A phenylalanine on a loop is the most distinctive residue of this site, which lies on a host attachment protein from an unclassified Shimia. The binder was a helical minibinder of 64 residues. All structures and binding effects described here were computed, and none was measured.

Target sequence: MGIVSKGTWVVVADGEKALFFKNVATAFDPKFRLISSLTSQHRNLQATTDRPGRRTDGGPGQKSAMEQTDTQRIALKRFAQDLADRLLQQERRGSFPKLVIVAAPQLMGTLRNQLHKSVLSKVIAQIDKTLTNHSAERLDKVLKSELVSV

Starting binder: SPEERRRRRIIRLIRRLIRRAERKSPRIARKLRRVLRFMKTADEEYFDDAMEYLEKLERELDAA

Predicted complex (target, then binder):
């Protein structure tokens, strides 16, 4: 029986943000309330909208493309670490008895490598989906359909 | 065992509520039967969730 009992946390994340939900009701009639969020502090390092001349550096585009890919990968790893640190902080405080992680596939792989064992021991499900494009209100309905219930 | 005694008490409550609900609210009766099925094999860690939900359903039944 896969059960999202009262007090279970659900993290819904992609490479740019993480939304923290708590089931404030029972496993039989869950209600997921947004309790906090975390936004990547590394997006601005990738922004080029303030640099119109960068489109005209027609030298070896090969190098520029490789630098952008590395920058995005570095930013993803940094955000995954920030998320792992936040989860460890909350685990130490006893904030959740159980955890569900819903994350974009690329983030999930990196995050799994960075999560502390004490946090991993409380993870009851991992769902490799990007659901952060929904409002918090709509996510309550989406999470009910995605999670195993009675 | 103490767990099994609690399980039986919860199941008895559910069956009482089902009898009340069968003619008054088919919707609530269906929900109660779902809880009953779950309670037959559920781990004790879920008994508090079950009781809270049953109390909610009882309030809905009283108001119906």
């Amino acid at each position: 029986m896969g059960i999202v009992s009262k007090g279970t946390w659900v993290v819904v994340a992609d490479g740019e943000k993480a939304l923290f939900f708590k089931n404030v009701a029972t496993a039989f009639d869950p209600k997921f309330r947004l309790i906090s969020s975390l936004t990547s502090q590394h997006r601005n390092l990738q922004a080029t909208t303030d640099r119109p001349g960068r489109r005209t550096d027609g030298g070896p585009g090969q190098k520029s493309a490789m630098e952008q890919t590395d920058t995005q990968r570095i930013a993803l790893k940094r955000f995954a670490q920030d998320l792992a640190d936040r989860l460890l902080q909350q685990e130490r405080r006893g904030s959740f008895p159980k955890l569900v992680i819903v994350a974009a596939p690329q983030l999930m792989g990196t995050l799994r490598n960075q999560l502390h064992k004490s946090v991993l021991s409380k993870v009851i499900a991992q769902i490799d989906k990007t659901l952060t494009n929904h409002s918090a209100e709509r996510l309550d309905k989406v999470l009910k359909s995605e999670l195993v219930s009675v | 065992s103490p767990e099994e005694r609690r399980r039986r008490r919860i199941i008895r409550l559910i069956r009482r509520l089902i009898r009340r609900a069968e003619r008054k609210s088919p919707r609530i009766a269906r929900k109660l039967r779902r809880v009953l099925r779950f309670m037959k094999t559920a781990d004790e860690e879920y008994f508090d969730d079950a009781m809270e939900y049953l109390e909610k359903l009882e309030r809905e039944l009283d108001a119906a």

That phenylalanine, the target's Phe28, lay against binder residues from both the second helix (Val35, Phe38) and the third (Asp49, Ala50, Tyr53). Nearby, the binder's Glu45, Glu52 and Lys56 formed salt bridges with the target's Lys98, Lys6 and Asp29, respectively. Every mutation below was made in the binder.

The first variant had tyrosine in place of Phe38, asparagine in place of Asp49 and glutamine in place of Glu52. Phe38 had touched the target's Ile3, Phe28 and Val150, Asp49 had hydrogen-bonded to the target backbone at Lys6 and Ala27, and Glu52 had paired with target Lys6. This binder was predicted to underperform the starting design by far. No reliable bound structure emerged. Neutralizing both acids may have weakened their hold on the loops, though the added hydroxyl could also have hurt.

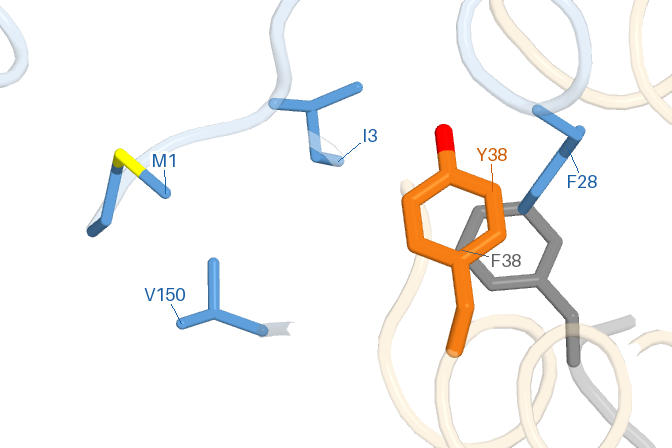
Tyrosine in place of Phe38 near target Ile3, Phe28 and Val150, with the old side chain gray, the new one orange and target residues blue. Here and below, any dashes link polar atoms that lie close in one sampled model; the discussion ignores those that don't recur across predictions.

Next came alanine in place of Arg27, which had no lasting target contact, and aspartate in place of Glu45, the partner of target Lys98. Computed affinity rose above that of the starting design, and both mutations were carried forward. Asp45 kept the salt bridge and also packed against the lysine. Tyr46 gained a hydrogen bond to the backbone of target Ile3, and Asp49 now pressed on target Lys6. The shorter acid may have let the third helix sit closer.

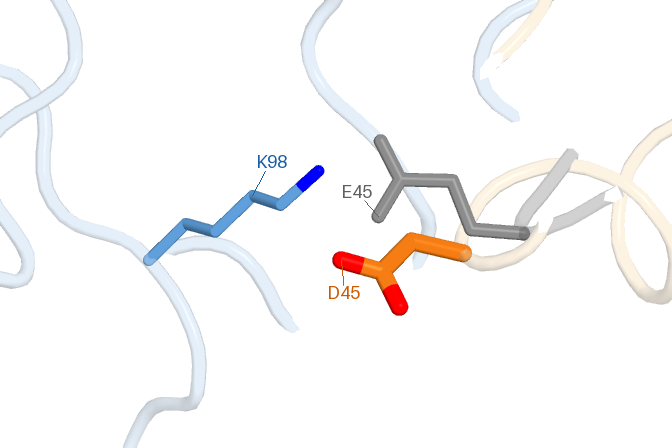
Aspartate in place of Glu45, with target Lys98.

Lysine in place of Arg34, which had hydrogen-bonded to the backbone of target Val150, was paired with glutamate in place of Asp45, beside target Lys98. Predicted recognition was poorer than in the best design so far. Lys34 only grazed Val150, and although Glu45 kept the salt bridge, the packing on target Lys98 and Lys6 disappeared. This fitted a preference for the shorter acid, although Lys34 may have contributed.

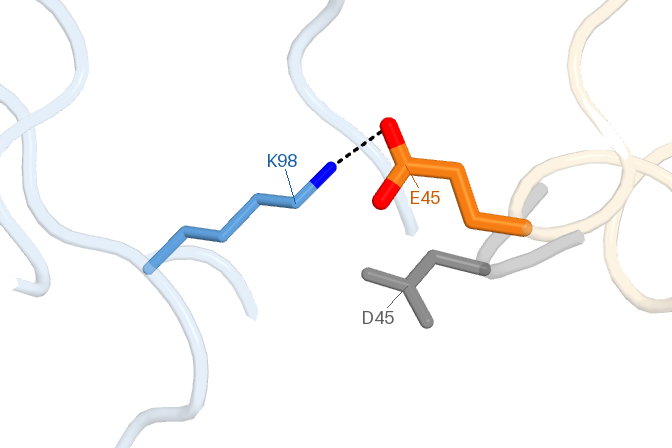
Glutamate in place of Asp45, with target Lys98.

Another variant carried valine in place of Phe38 and tyrosine in place of Ala50, both neighbors of target Phe28. Together they were predicted to be highly detrimental to binding. The binder found no dependable position on the target. Valine probably left a hydrophobic gap, while tyrosine may have filled space that Phe28 needed.

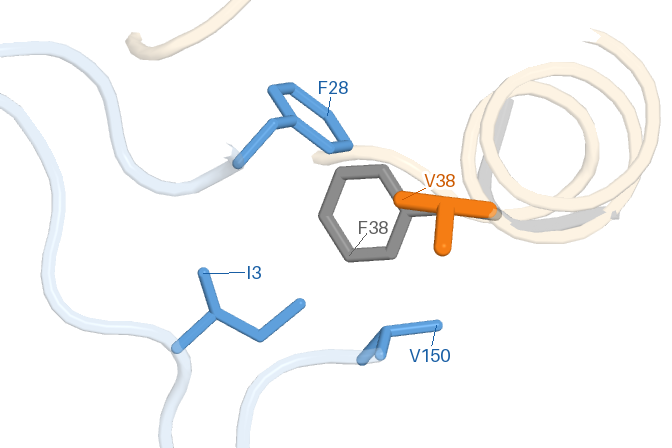
Valine in place of Phe38, overlaid on the earlier pose, with target Ile3, Phe28 and Val150.

Methionine in place of Arg34, the contact to target Val150, came with isoleucine in place of Ala50, which had rested on target Phe28. This variant lost a great deal of modelled affinity, and its placement was uncertain. Isoleucine is hydrophobic but branched and may have crowded the ring. Methionine, for its part, could not supply arginine's hydrogen bond.

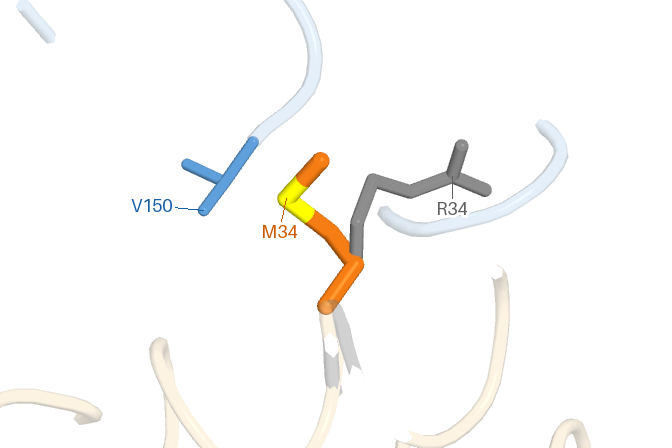
Methionine in place of Arg34, overlaid on the earlier pose, with target Val150.

The third helix then received glutamine in place of Ala50, lysine in place of Glu52 and asparagine in place of Lys56. The old residues had met the target's Phe28, Lys6 and Asp29, respectively. In silico, the combination lowered affinity sharply and gave no trustworthy complex. Likely causes included a positive charge facing Lys6, the missing partner for Asp29 and extra bulk at position 50.

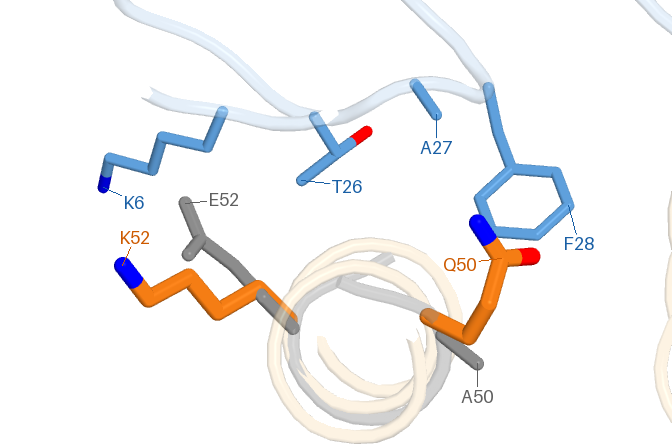
Lysine in place of Glu52 and glutamine in place of Ala50, overlaid on the earlier pose, with target Lys6, Thr26 and Phe28.

Leucine in place of Phe38, beside target Phe28, was combined with histidine in place of Asp49 and asparagine in place of Glu52, both beside target Lys6. The binder was predicted to fall far short of the best design so far, and its contacts could not be assigned. A small carboxylate accepts hydrogen bonds from backbone NH groups well, a role that the bulkier histidine probably could not fill. The other mutations also removed an aromatic ring and a charge.

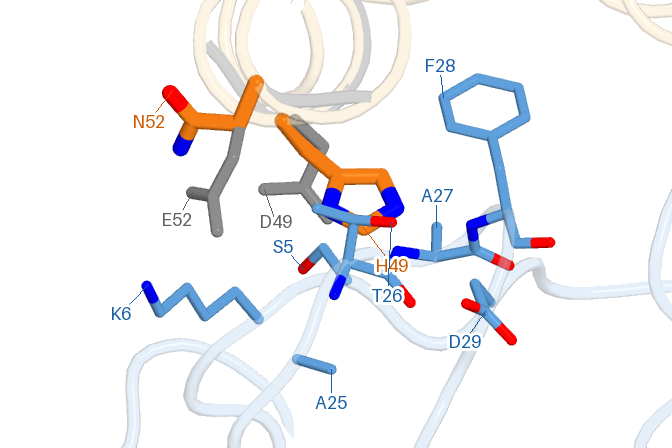
Histidine in place of Asp49 and asparagine in place of Glu52, overlaid on the earlier pose, with target Ser5, Lys6, Thr26 and Ala27.

The next variant had methionine in place of both Asp49 and Glu52, the acids near target Lys6, and asparagine in place of Tyr53, which had covered target Phe28 and Asp29. Its expected affinity sank far below that of the best design so far, with no settled binding mode. The mutations presumably mismatched the surface, offering hydrocarbon to polar groups and a small amide to an aromatic ring.

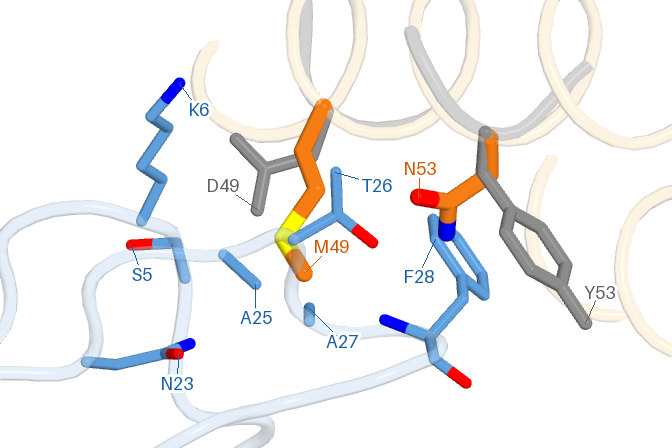
Methionine in place of Asp49 and asparagine in place of Tyr53, overlaid on the earlier pose, with target Ser5, Lys6, Thr26 and Phe28.

Lysine in place of Arg34, next to target Val150, was tried again, now with phenylalanine in place of Tyr46. The tyrosine had packed on the target's Ile3 and Ser5 and hydrogen-bonded to Lys98 and the Ile3 backbone. Predicted recognition was about equal to that of the best design so far, and neither mutation was kept. Lys34 lay against Val150. Phe46 lost the hydrogen bonds but kept the packing and reached target Ala27, suggesting that the ring mattered more than the hydroxyl.

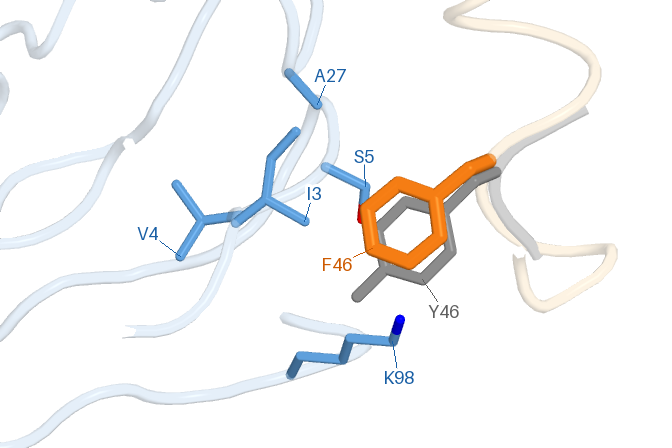
Phenylalanine in place of Tyr46, with target Ile3, Ser5, Ala27 and Lys98.

Lysine in place of Asp49, which had bonded to the target backbone, accompanied proline in place of Glu52, the partner of target Lys6. The pair was predicted to be severely detrimental, and no credible complex formed. Lysine probably repelled Lys6 and could not accept the backbone hydrogen bonds, while proline may have distorted the helix.

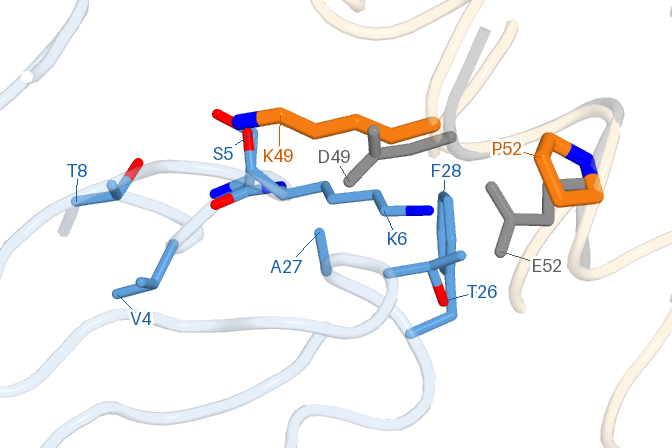
Lysine in place of Asp49 and proline in place of Glu52, overlaid on the earlier pose, with target Ser5, Lys6 and Thr26.

The second helix was given isoleucine in place of Val35 and histidine in place of Phe38. Both old residues had touched target Phe28, and Phe38 had also reached target Ile3 and Val150. The variant lost predicted affinity. Ile35 stayed on Phe28, and His38 kept Ile3 and Phe28 but not Val150. A smaller, more polar ring probably suited this hydrophobic patch less well, though isoleucine's share was unknown.

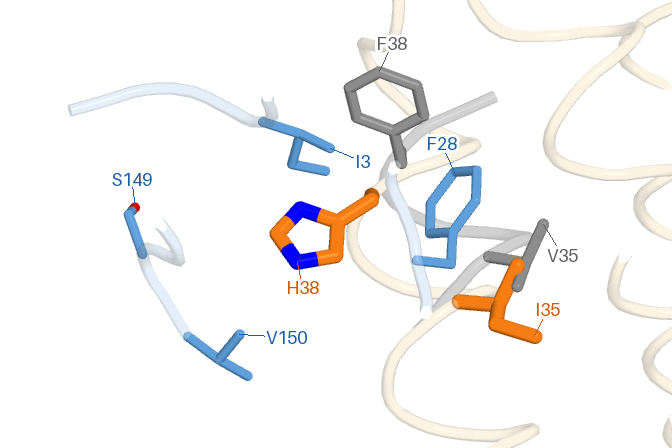
Histidine in place of Phe38 and isoleucine in place of Val35, with target Ile3, Phe28 and Val150.

Leucine in place of Ile11, away from the interface, was joined by phenylalanine in place of Tyr46, the hydrogen-bonding neighbor of target Ile3 and Lys98. In silico, these mutations raised affinity, and both were retained. Phe46 again packed on target Ile3, Ser5 and Ala27, while Leu11 made no lasting target contact. Because Phe46 had brought no net gain alongside Lys34, either that lysine had masked a benefit or Leu11 helped indirectly, perhaps by favoring the helix.

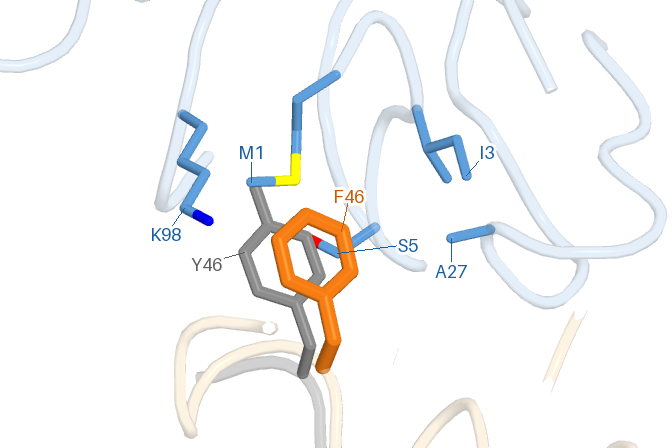
Phenylalanine in place of Tyr46, with target Met1, Ile3, Ser5 and Ala27.

Then came asparagine in place of Asp49, proline in place of Ala50 and tryptophan in place of Tyr53, all at positions touching target Phe28. This binder was predicted to trail the best design so far by a wide margin and had no convincing docked arrangement. A proline within the helix, the loss of the carboxylate or the larger ring could each have been responsible.

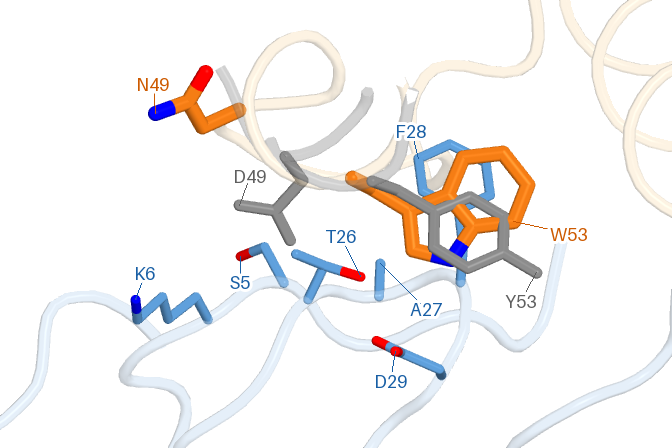
Asparagine in place of Asp49 and tryptophan in place of Tyr53, overlaid on the earlier pose, with target Lys6, Ala27, Phe28 and Asp29.

Another variant had isoleucine in place of Glu3, glutamate in place of Met51 and glutamine in place of Glu60, none of which had steadily touched the target. Its computed affinity climbed above that of the best design so far, and all three mutations were carried forward. The new residues also stayed clear of the target, so contacts did not explain the gain.

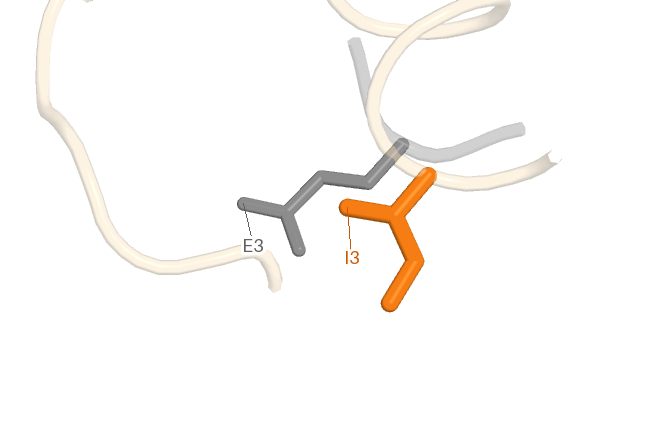
Isoleucine in place of the binder's Glu3, with no target residue close enough to draw.

Histidine in place of Arg34, proline in place of Asp45 and valine in place of Phe46 were tried together. Arg34 had by now only brushed target Met1 and Val150, Asp45 had paired with target Lys98, and Phe46 had rested on target Ile3, Ser5 and Ala27. Predicted recognition was much poorer than in the best design so far. Pro45 made no lasting contact, Val46 touched target Ile3 and Phe28, and His34 grazed target Phe28 and Ser149. Phe38 shifted from target Met1 to Val150. The missing salt bridge and ring were the likeliest causes.

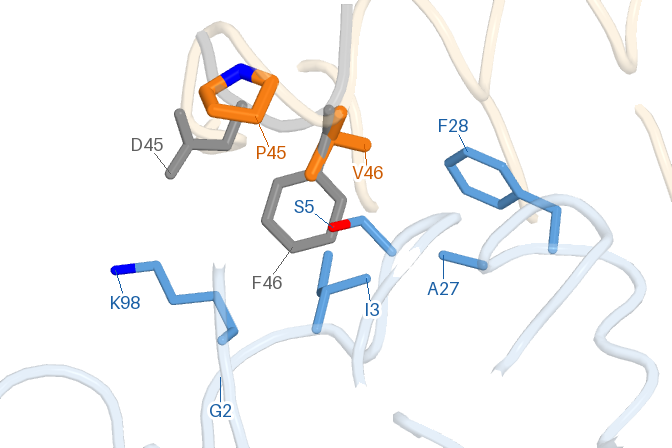
Valine in place of Phe46 and proline in place of Asp45, with target Ile3, Ser5, Ala27 and Lys98.

Tyrosine in place of Asp45, alanine in place of Asp49 and histidine in place of Lys56 altered the contacts to the target's Lys98, loop backbone and Asp29, respectively. The set was predicted to be strongly detrimental, leaving the binder's position unresolved. Removing charge from these well-separated contacts probably left too little to orient the helix.

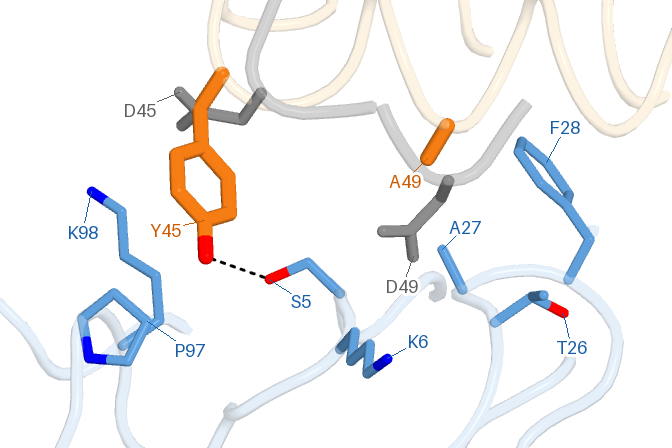
Alanine in place of Asp49 and tyrosine in place of Asp45, overlaid on the earlier pose, with target Lys6, Ala27 and Lys98.

The best design overall carried Ile3, Leu11, Ala27, Asp45, Phe46, Glu51 and Gln60. It was predicted to bind far better than the starting design, with a confidently modelled interface.

Final binder: SPIERRRRRILRLIRRLIRRAERKSPAIARKLRRVLRFMKTADEDFFDDAEEYLEKLERQLDAA

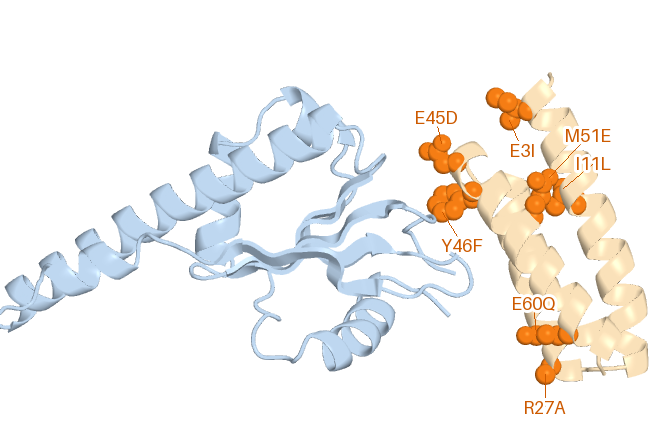
The final complex, with the target pale blue, the binder pale orange and side chains that differ from the start as orange spheres.

For this target, the predictions favored a hydrophobic cradle around its Phe28, made of the binder's Val35, Phe38, a small Ala50 and Tyr53, with an aromatic ring at position 46 against the target's Ile3, Ser5 and Ala27. They also favored Asp49 for the backbone of target Lys6 and Ala27, Glu52 for target Lys6, Lys56 for target Asp29 and a short acid at 45 for target Lys98. They disfavored replacing the acids at 49 and 52, enlarging Ala50, shrinking the rings or adding polarity at 38, and placing proline along the binding helix. Because mutations always came in groups, these preferences remain inferences about individual positions.